# Design review: a minibinder for the Clp protease proteolytic subunit

The site on the ATP-dependent Clp protease proteolytic subunit from Erwiniaceae posed a problem of mixed chemistry: greasy side chains lay among amides, hydroxyls and charges of both signs. Covering such a surface displaces water, and each polar group buried along the way needs a new partner.

Target sequence: MKKLAMAALLLMPTWAMANTFSITNNGKAEDVATIKISFSGLISGNKSAALQSVLDEINQRYVNSKKIYLYLNSDGGNLDSALAMYYALRSTNKQVVTVNQSMVASAATLPYCAGQERIVLKEANFIIHPAQMDSIADKNITPAKLATAQNYIGMYNRMFRNIYQHCTDFSAGEMDKALGSDDNRLYLTSEAALQHKLATGIDDKMVAAPVSYFITD

Starting binder, 68 residues: SHDRYVVLPGMTAEEKEEILERLEQFLRRNFSGVSEEEIERIMRVAREYVRNNPGDDVFEFRFRNFQV

Backbone model:
Amino acid sequence: MKKLAMAALLLMPTWAMANTFSITNNGKAEDVATIKISFSGLISGNKSAALQSVLDEINQRYVNSKKIYLYLNSDGGNLDSALAMYYALRSTNKQVVTVNQSMVASAATLPYCAGQERIVLKEANFIIHPAQMDSIADKNITPAKLATAQNYIGMYNRMFRNIYQHCTDFSAGEMDKALGSDDNRLYLTSEAALQHKLATGIDDKMVAAPVSYFITD
Amino acid sequence: SHDRYVVLPGMTAEEKEEILERLEQFLRRNFSGVSEEEIERIMRVAREYVRNNPGDDVFEFRFRNFQV
């Protein structure tokens, strides 16, 4: 069998850049009260850094702005990056409204929970499931390697539990079940998310804002 | 390299549309992995900004690449 693609396997970056795209009206920045940020796709370190950059720009440029709407459509991604987004959103001096516009799953629930107000569009969904790690690629899996993997997964599941304790009313037992096995993952409708206080409100349309940022790959 | 696209007061409707078309082409060429739906949403918002703010407003559409 001849090698088919060995010469074609080169020079594409294996990692995505984070890009920001902004739409601004060059009227008075001092009159901007509300800013919209749209975040879509997988959570990565580059996108987490882009969010921090956007939040810093908002603080510096829109000095009288009071409210930031963060629209999310994401299946999750890197958990360390999602935690960094959570803290960045909690660290701004402006009111943060997070909005699930279609899907907020896994790691994406962390920045969603950072909102003082947490909105879900009527047909949008949430997924909560245990932390996952890449497969163990070592030739020999020893008891020590297995214990190390279990400790990493346990550490991230404790992070989920600690954050969900603040933005949901799920009991410790319910969280232990959902985070204990992927077979018990939670699929939440907008109404279920509201019932369990993950969402603070349900809407059926997006807001308009004079300034929009888009964070993409 | 065109990381800024600017709509100025006094542009004709044709000139505004040309700017928006070049913006859309730039998005399609440079947003690897972004869905057609997301590009269409961005362009719908950009066109609405231009359409709803005639007169003496200046609109700026800007990109920034981000590497860590």
């Amino acid at each position: 069998m001849k090698k088919l693609a060995m010469a074609a396997l080169l020079l594409m970056p294996t990692w995505a850049m984070a890009n920001t795209f902004s739409i601004t009206n060059n009227g008075k920045a001092e009159d901007v009260a509300t800013i919209k940020i749209s975040f879509s796709g997988l959570i990565s370190g580059n996108k987490s850094a882009a969010l921090q950059s956007v939040l810093d720009e908002i603080n510096q440029r829109y000095v009288n702005s009071k409210k930031i709407y963060l629209y999310l459509n994401s299946d999750g991604g890197n958990l360390d990056s999602a935690l960094a987004m959570y803290y960045a959103l909690r660290s701004t001096n402006k009111q943060v409204v997070t909005v699930n516009q279609s899907m907020v799953a896994s790691a994406a629930t962390l920045p969603y929970c950072a909102g003082q107000e947490r909105i879900v569009l009527k047909e949008a969904n949430f997924i909560i499931h245990p932390a996952q790690m890449d497969s163990i690629a070592d030739k020999n899996i020893t008891p020590a390697k297995l214990a190390t993997a279990q400790n990493y997964i346990g550490m991230y599941n404790r992070m989920f539990r600690n954050i969900y304790q603040h933005c949901t009313d799920f009991s410790a037992g319910e969280m232990d079940k959902a985070l204990g096995s992927d077979d018990n993952r939670l699929y939440l409708t907008s109404e279920a998310a509201l019932q369990h206080k993950l969402a603070t409100g349900i809407d059926d349309k997006m807001v308009a804002a004079p300034v929009s940022y888009f964070i993409t790959d | 390299s065109h990381d800024r696209y600017v709509v100025l007061p006094g542009m004709t409707a044709e000139e505004k549309e040309e700017i928006l078309e070049r913006l859309e082409q730039f998005l399609r060429r440079n947003f690897s992995g972004v869905s057609e739906e997301e590009i269409e949403r961005i362009m719908r918002v950009a066109r609405e900004y231009v359409r709803n703010n005639p007169g003496d407003d200046v609109f700026e559409f800007r990109f920034r690449n981000f590497q860590v």

All structures here were computed rather than measured, as was every gain, loss or tie. Each variant was made from, and compared with, the best design up to that point, called the working design. Mutations always refer to the binder.

## 1. p.Asn65Gln + p.Gln67Lys

The starting design could not be placed reliably on the target, so Asn65 in its second strand and Gln67 in the following loop had no assignable partners. Lengthening one amide and replacing the other with an amine made no appreciable predicted difference. The placement stayed uncertain, and neither mutation was kept.

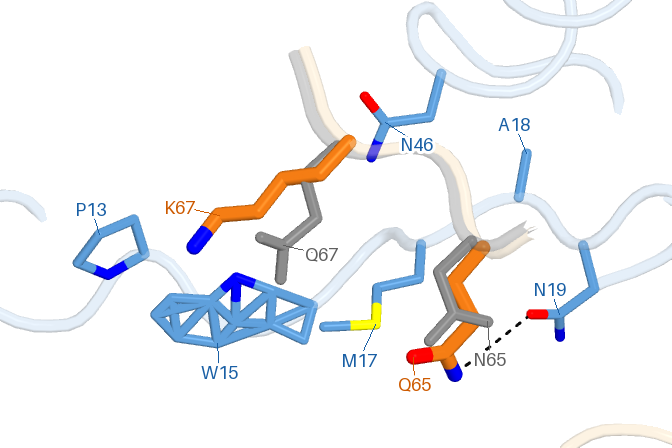
p.Asn65Gln + p.Gln67Lys, with old side chains in gray, new ones in orange, and target Pro13, Trp15, Met17, Ala18, Asn19 and Asn46 in blue. Here and below, any dashes link polar atoms that lie close in one sampled model; the discussion ignores those that don't recur across predictions.

## 2. p.Arg62Lys

Arg62 in the second strand, also without defined contacts, became lysine. The variant scored level with the working design and was set aside. The positive charge was preserved, and no clear binding mode emerged.

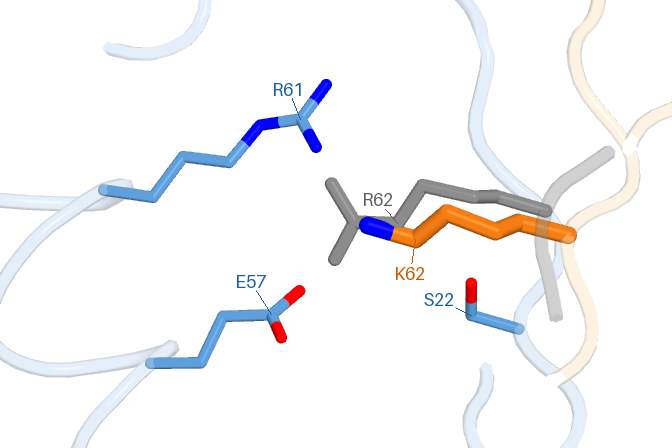
p.Arg62Lys with target Ser22, Glu57 and Arg61.

## 3. p.Ala46Asp

Ala46 in the second helix, which had no known target partner, was given a carboxylate. This was expected to hurt, and alanine stayed. No dependable contacts explained the loss, although aspartate generally suits a helix less well than alanine.

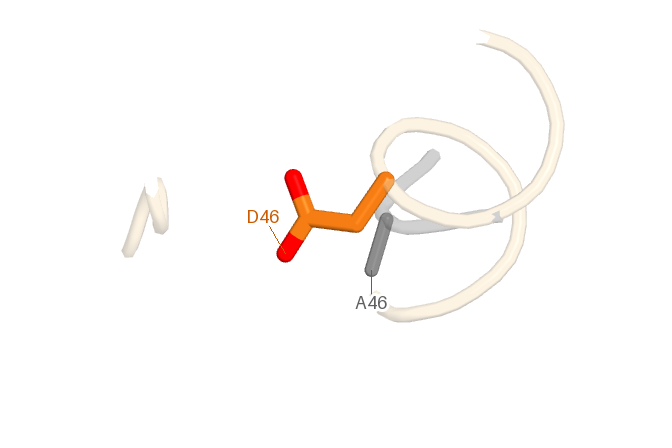
p.Ala46Asp, with the old binder laid onto the new pose and no target residue near enough to draw.

## 4. p.Glu38Arg

This mutation reversed the charge of Glu38, another second-helix residue with undefined contacts. It scored below the working design and was dropped. The complex remained unresolved, leaving the cause open.

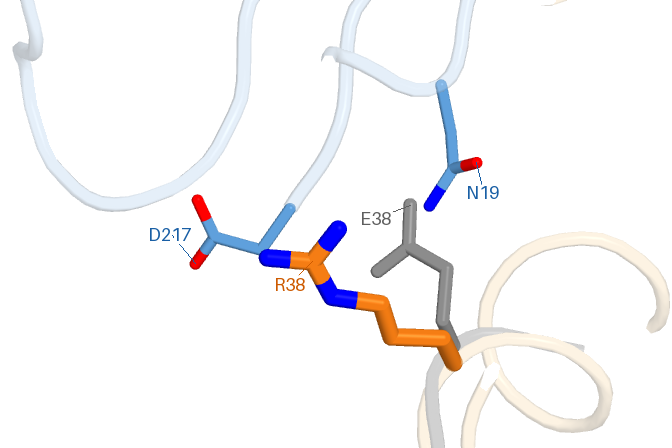
p.Glu38Arg with target Asn19 and Asp217, the old binder superimposed on the new pose.

## 5. p.Leu27Trp + p.Phe31Tyr + p.Phe61Met

Leu27 in the first helix, Phe31 in a loop and Phe61 in the second strand changed together, none having an established partner. The combination was predicted to destabilize the complex and was discarded. It produced no trustworthy interface. Reshaping these hydrophobic residues may have disturbed packing, but no single mutation could be blamed.

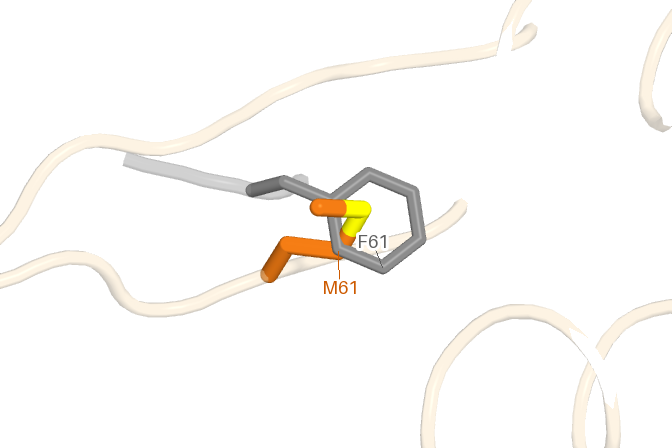
p.Phe61Met, with the old binder overlaid on the new pose and no target residue within drawing range.

## 6. p.Phe63Gln

Phe63 in the second strand, so far without assigned contacts, exchanged its ring for an amide. The predicted effect was neutral, so phenylalanine remained. Gln63 did hydrogen-bond to target Asn19 and rest against target Phe21, but these contacts brought no net advantage.

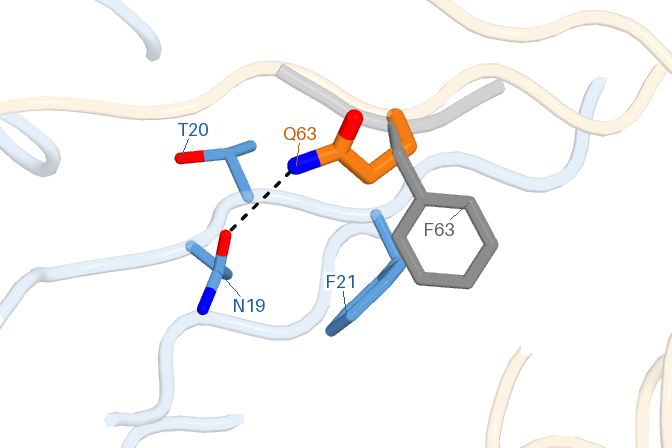
p.Phe63Gln with target Asn19, Thr20 and Phe21.

## 7. p.Arg41Glu + p.Phe63Trp + p.Asn65Pro

Arg41 in the second helix changed along with Phe63 and Asn65 in the second strand; none had reliable contacts in the working design. The set was predicted to stabilize the complex, and all three mutations were carried forward.

Trp63 hydrogen-bonded to target Asn19 and lay against target Phe21. Glu41 only grazed target Met206 and Phe214, while Pro65 brushed target Met17, Ala18 and Asn19. An indole offers both a hydrogen-bond donor, as glutamine does, and an aromatic face, as phenylalanine does, which may suit this mixed patch. Proline may also have stiffened the strand's end, but the contributions were not separated.

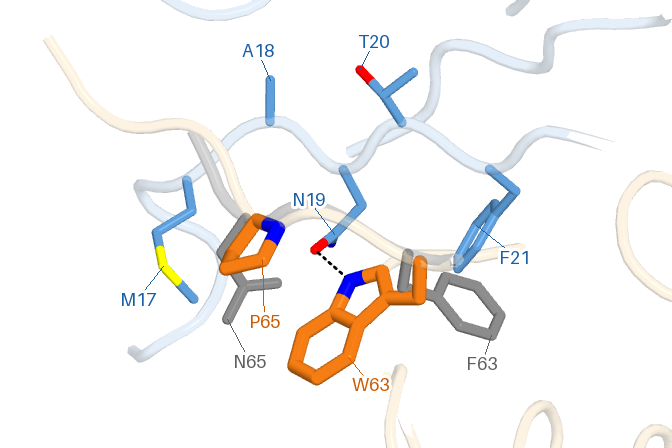
p.Phe63Trp + p.Asn65Pro with target Met17, Ala18, Asn19, Thr20 and Phe21.

## 8. p.Phe66Leu

Phe66 in the second strand shared a backbone hydrogen bond with target Ala18 and nestled against target Ala18, Ala49, Ala50 and Ser53. Leucine scored about the same and was not adopted. It retained only a glancing contact with target Ala18, suggesting that the phenyl ring's packing contributed little overall.

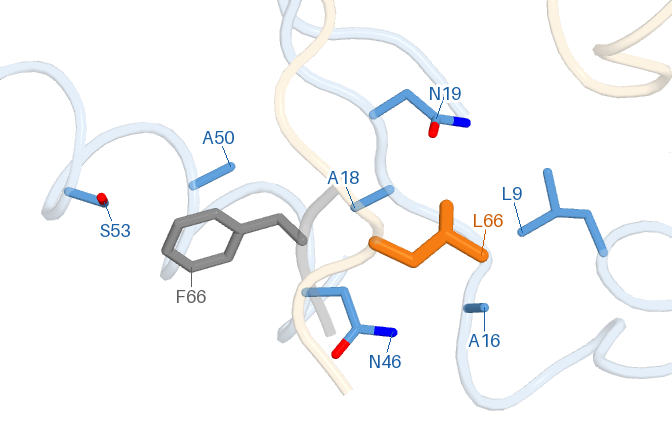
p.Phe66Leu with nearby target residues including Ala18, Asn46, Ala50 and Ser53.

## 9. p.Phe59Asn

Phe59, early in the second strand, leaned on target Ile23. Its replacement by asparagine was expected to hurt severely and was rejected. The binder lost its defined placement, probably because a small amide could not replace the ring's nonpolar packing, whether against the isoleucine or within the binder.

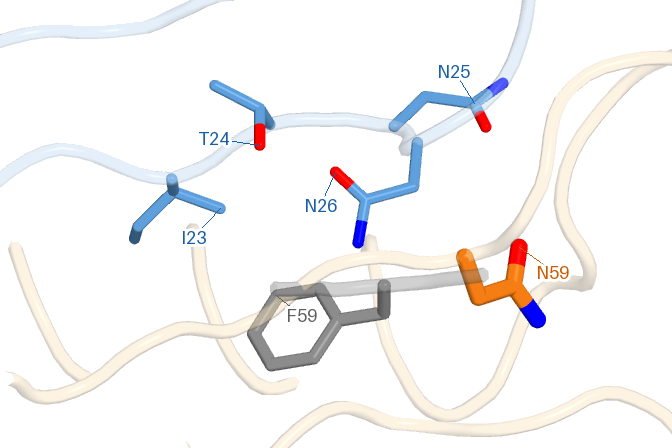
p.Phe59Asn laid onto the earlier design's pose, with target Ile23, Thr24, Asn25 and Asn26.

## 10. p.Arg4Lys

Arg4 in the first strand had no persistent contact with the target. Lysine was expected neither to help nor to hurt, and arginine stayed. Lys4 likewise found no steady partner. Elsewhere, binder Val68 settled against target Asn46 without evident benefit.

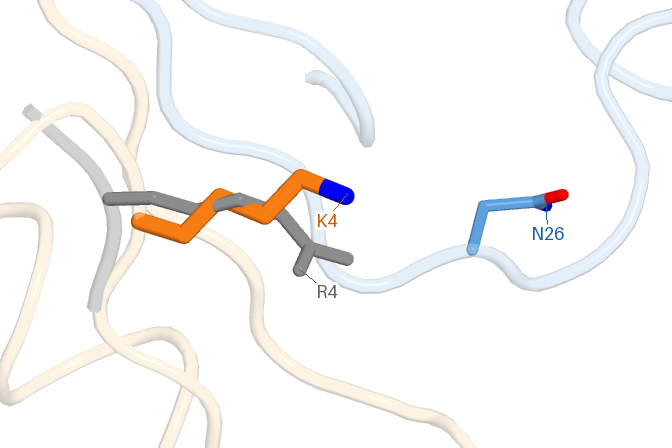
p.Arg4Lys with target Asn26.

## 11. p.Arg4Tyr + p.Glu41Gln + p.Arg44Ala

Arg4 lacked a steady partner, while in the second helix Glu41 skimmed target Met206 and Phe214 and Arg44 sat near the similarly charged target Lys36. Changing all three gave a variant that scored far below the working design and was abandoned.

No reliable arrangement survived. Any relief of repulsion by Ala44 was apparently outweighed, perhaps by the loss of the Glu41 charge or by effects on the binder's fold.

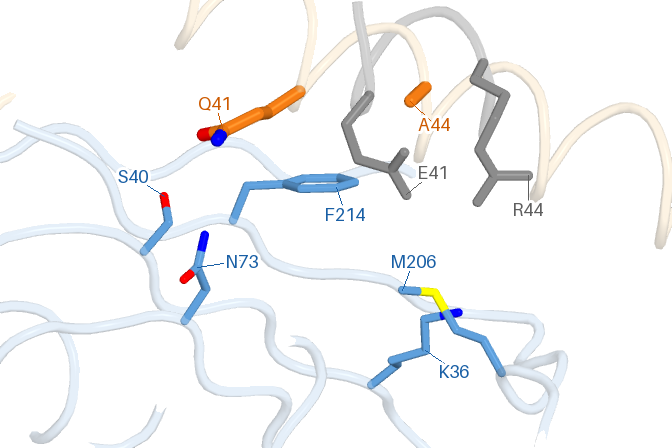
p.Glu41Gln + p.Arg44Ala with target Lys36, Ser40, Asn73, Met206 and Phe214.

## 12. p.Tyr49Ala + p.Val58Pro

Tyr49 in the second helix lay against target Thr24 and Asn25, and loop residue Val58 made a backbone hydrogen bond with target Asn26. The mutations were predicted to destabilize the complex greatly and were not kept.

The binding mode became uncertain. Alanine removed the aromatic surface, while proline restricts the backbone and lacks an amide hydrogen. Either could have loosened this end of the interface.

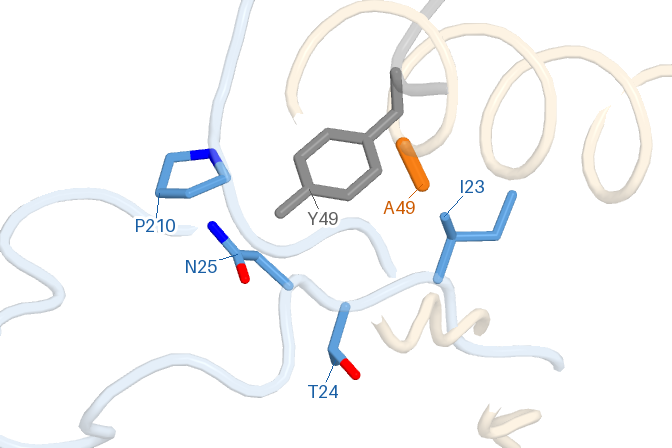
p.Tyr49Ala superimposed on the earlier design's pose, with target Ile23, Thr24, Asn25 and Pro210.

## 13. p.Ser32Leu + p.Ala46Ile

Larger hydrophobic residues replaced loop residue Ser32, which had no lasting target contact, and Ala46, which lightly touched target Ile23. The pair scored far below the working design and was discarded.

The binder could no longer be placed with confidence. Together with the aspartate result, this hinted that position 46 had little room beyond a methyl group, although Leu32 may have been responsible here.

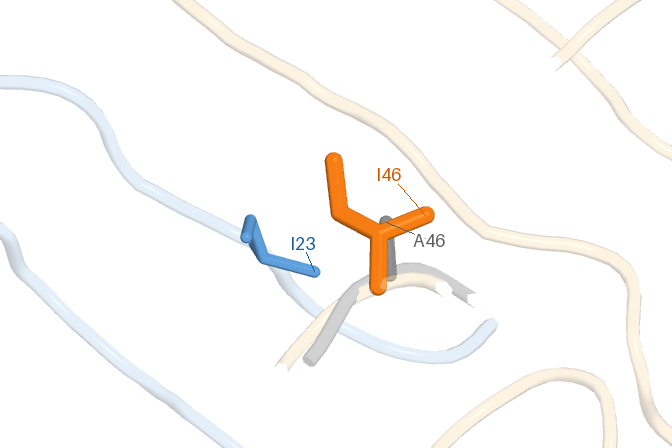
p.Ala46Ile with target Ile23.

## 14. p.Phe66His

Histidine replaced Phe66, which paired with the backbone of target Ala18 and contacted target Ala18, Ala49, Ala50 and Ser53. The mutation was expected to help and entered the working design.

His66 preserved the backbone bond and the packing against target Ala18 and Ala50, and added a hydrogen bond to target Thr20. Binder Val68 also met target Asn46, as it had in neutral variant 10. The likelier source of the gain was therefore the polar ring, since neither phenylalanine nor leucine can hydrogen-bond through its side chain.

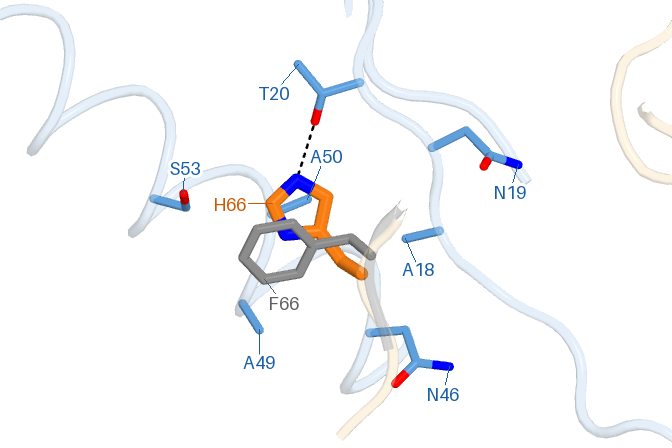
p.Phe66His with target Ala18, Asn19, Thr20, Asn46, Ala49, Ala50 and Ser53.

## 15. p.Leu23Ile

Leu23 in the first helix, with no consistent target contact, became its beta-branched isomer. This variant scored above the working design and replaced it. Ile23 had no steady partner either, so the contacts did not explain the gain; altered packing within the binder was one possibility.

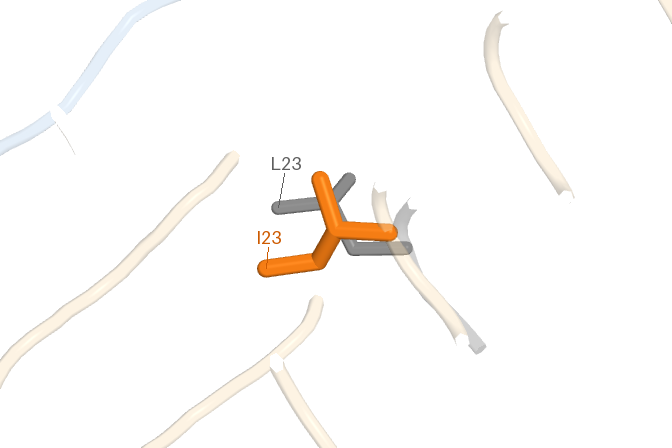
p.Leu23Ile, with no target residue close enough to show.

## 16. p.Glu38Gln + p.Glu60Val

Glu38 in the second helix hydrogen-bonded to target Ser40 and touched target Thr216. Glu60 in the second strand paired with the backbone of target Thr24 and formed a salt bridge with target Arg61. Removing both charges was predicted to stabilize the complex, and both mutations were retained.

Gln38 bonded to the backbone of target Ser40 and stayed against target Thr216. Val60 kept the backbone pairing and gave up the salt bridge, packing instead against target Asn26. Elsewhere, binder Asp57 lost contact with that asparagine. Binder His66, whose contacts fluctuated between models, regained its bond to target Thr20 and shed a contact with target Ala49.

Valine's preference for strands and the lower cost of burying a neutral amide were both plausible reasons, but neither mutation was tested alone.

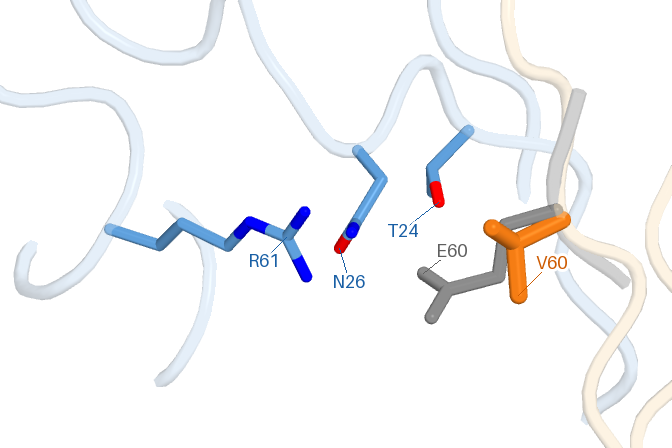
p.Glu60Val with target Thr24, Asn26 and Arg61.

## The resulting design and the target's preferences

Variant 16 was the best overall and scored far above the start. It carried p.Leu23Ile + p.Glu38Gln + p.Arg41Glu + p.Glu60Val + p.Phe63Trp + p.Asn65Pro + p.Phe66His.

Final sequence: SHDRYVVLPGMTAEEKEEILERIEQFLRRNFSGVSEEQIEEIMRVAREYVRNNPGDDVFVFRWRPHQV

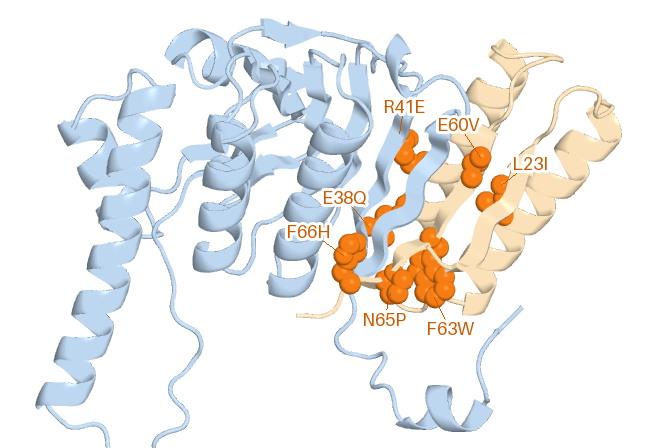
The final complex, with the target in pale blue, the binder in pale orange and side chains that differ from the start as orange spheres.

The predictions favored a binder that laid a strand alongside the target's, with Val60, Arg62, Arg64 and His66 pairing with the backbone of target Thr24, Ser22, Thr20 and Ala18, respectively. Nonpolar side chains flanked this pairing. Binder Leu27, Phe31, Val34, Ile42, Phe61 and Trp63 surrounded target Phe21, while binder Val45 and Phe59 covered target Ile23.

Among polar contacts, the models favored rings able to hydrogen-bond, most clearly His66 and, with less direct evidence, Trp63 and Tyr49. They also favored a neutral amide at 38 together with valine at 60, and isoleucine at 23 for unexplained reasons. Binder Glu41 formed a salt bridge with target Lys36, as binder Arg62 and Arg64 did with target Glu57.

The predictions argued against a small polar residue at binder position 59 and, in the starting design, against aspartate at 46 or arginine at 38. Combined mutations gave less specific warnings against adding bulk at 32 and 46, trimming Tyr49 alongside proline at 58, reshaping 27, 31 and 61 together, or stripping the charges from 4, 41 and 44 at once.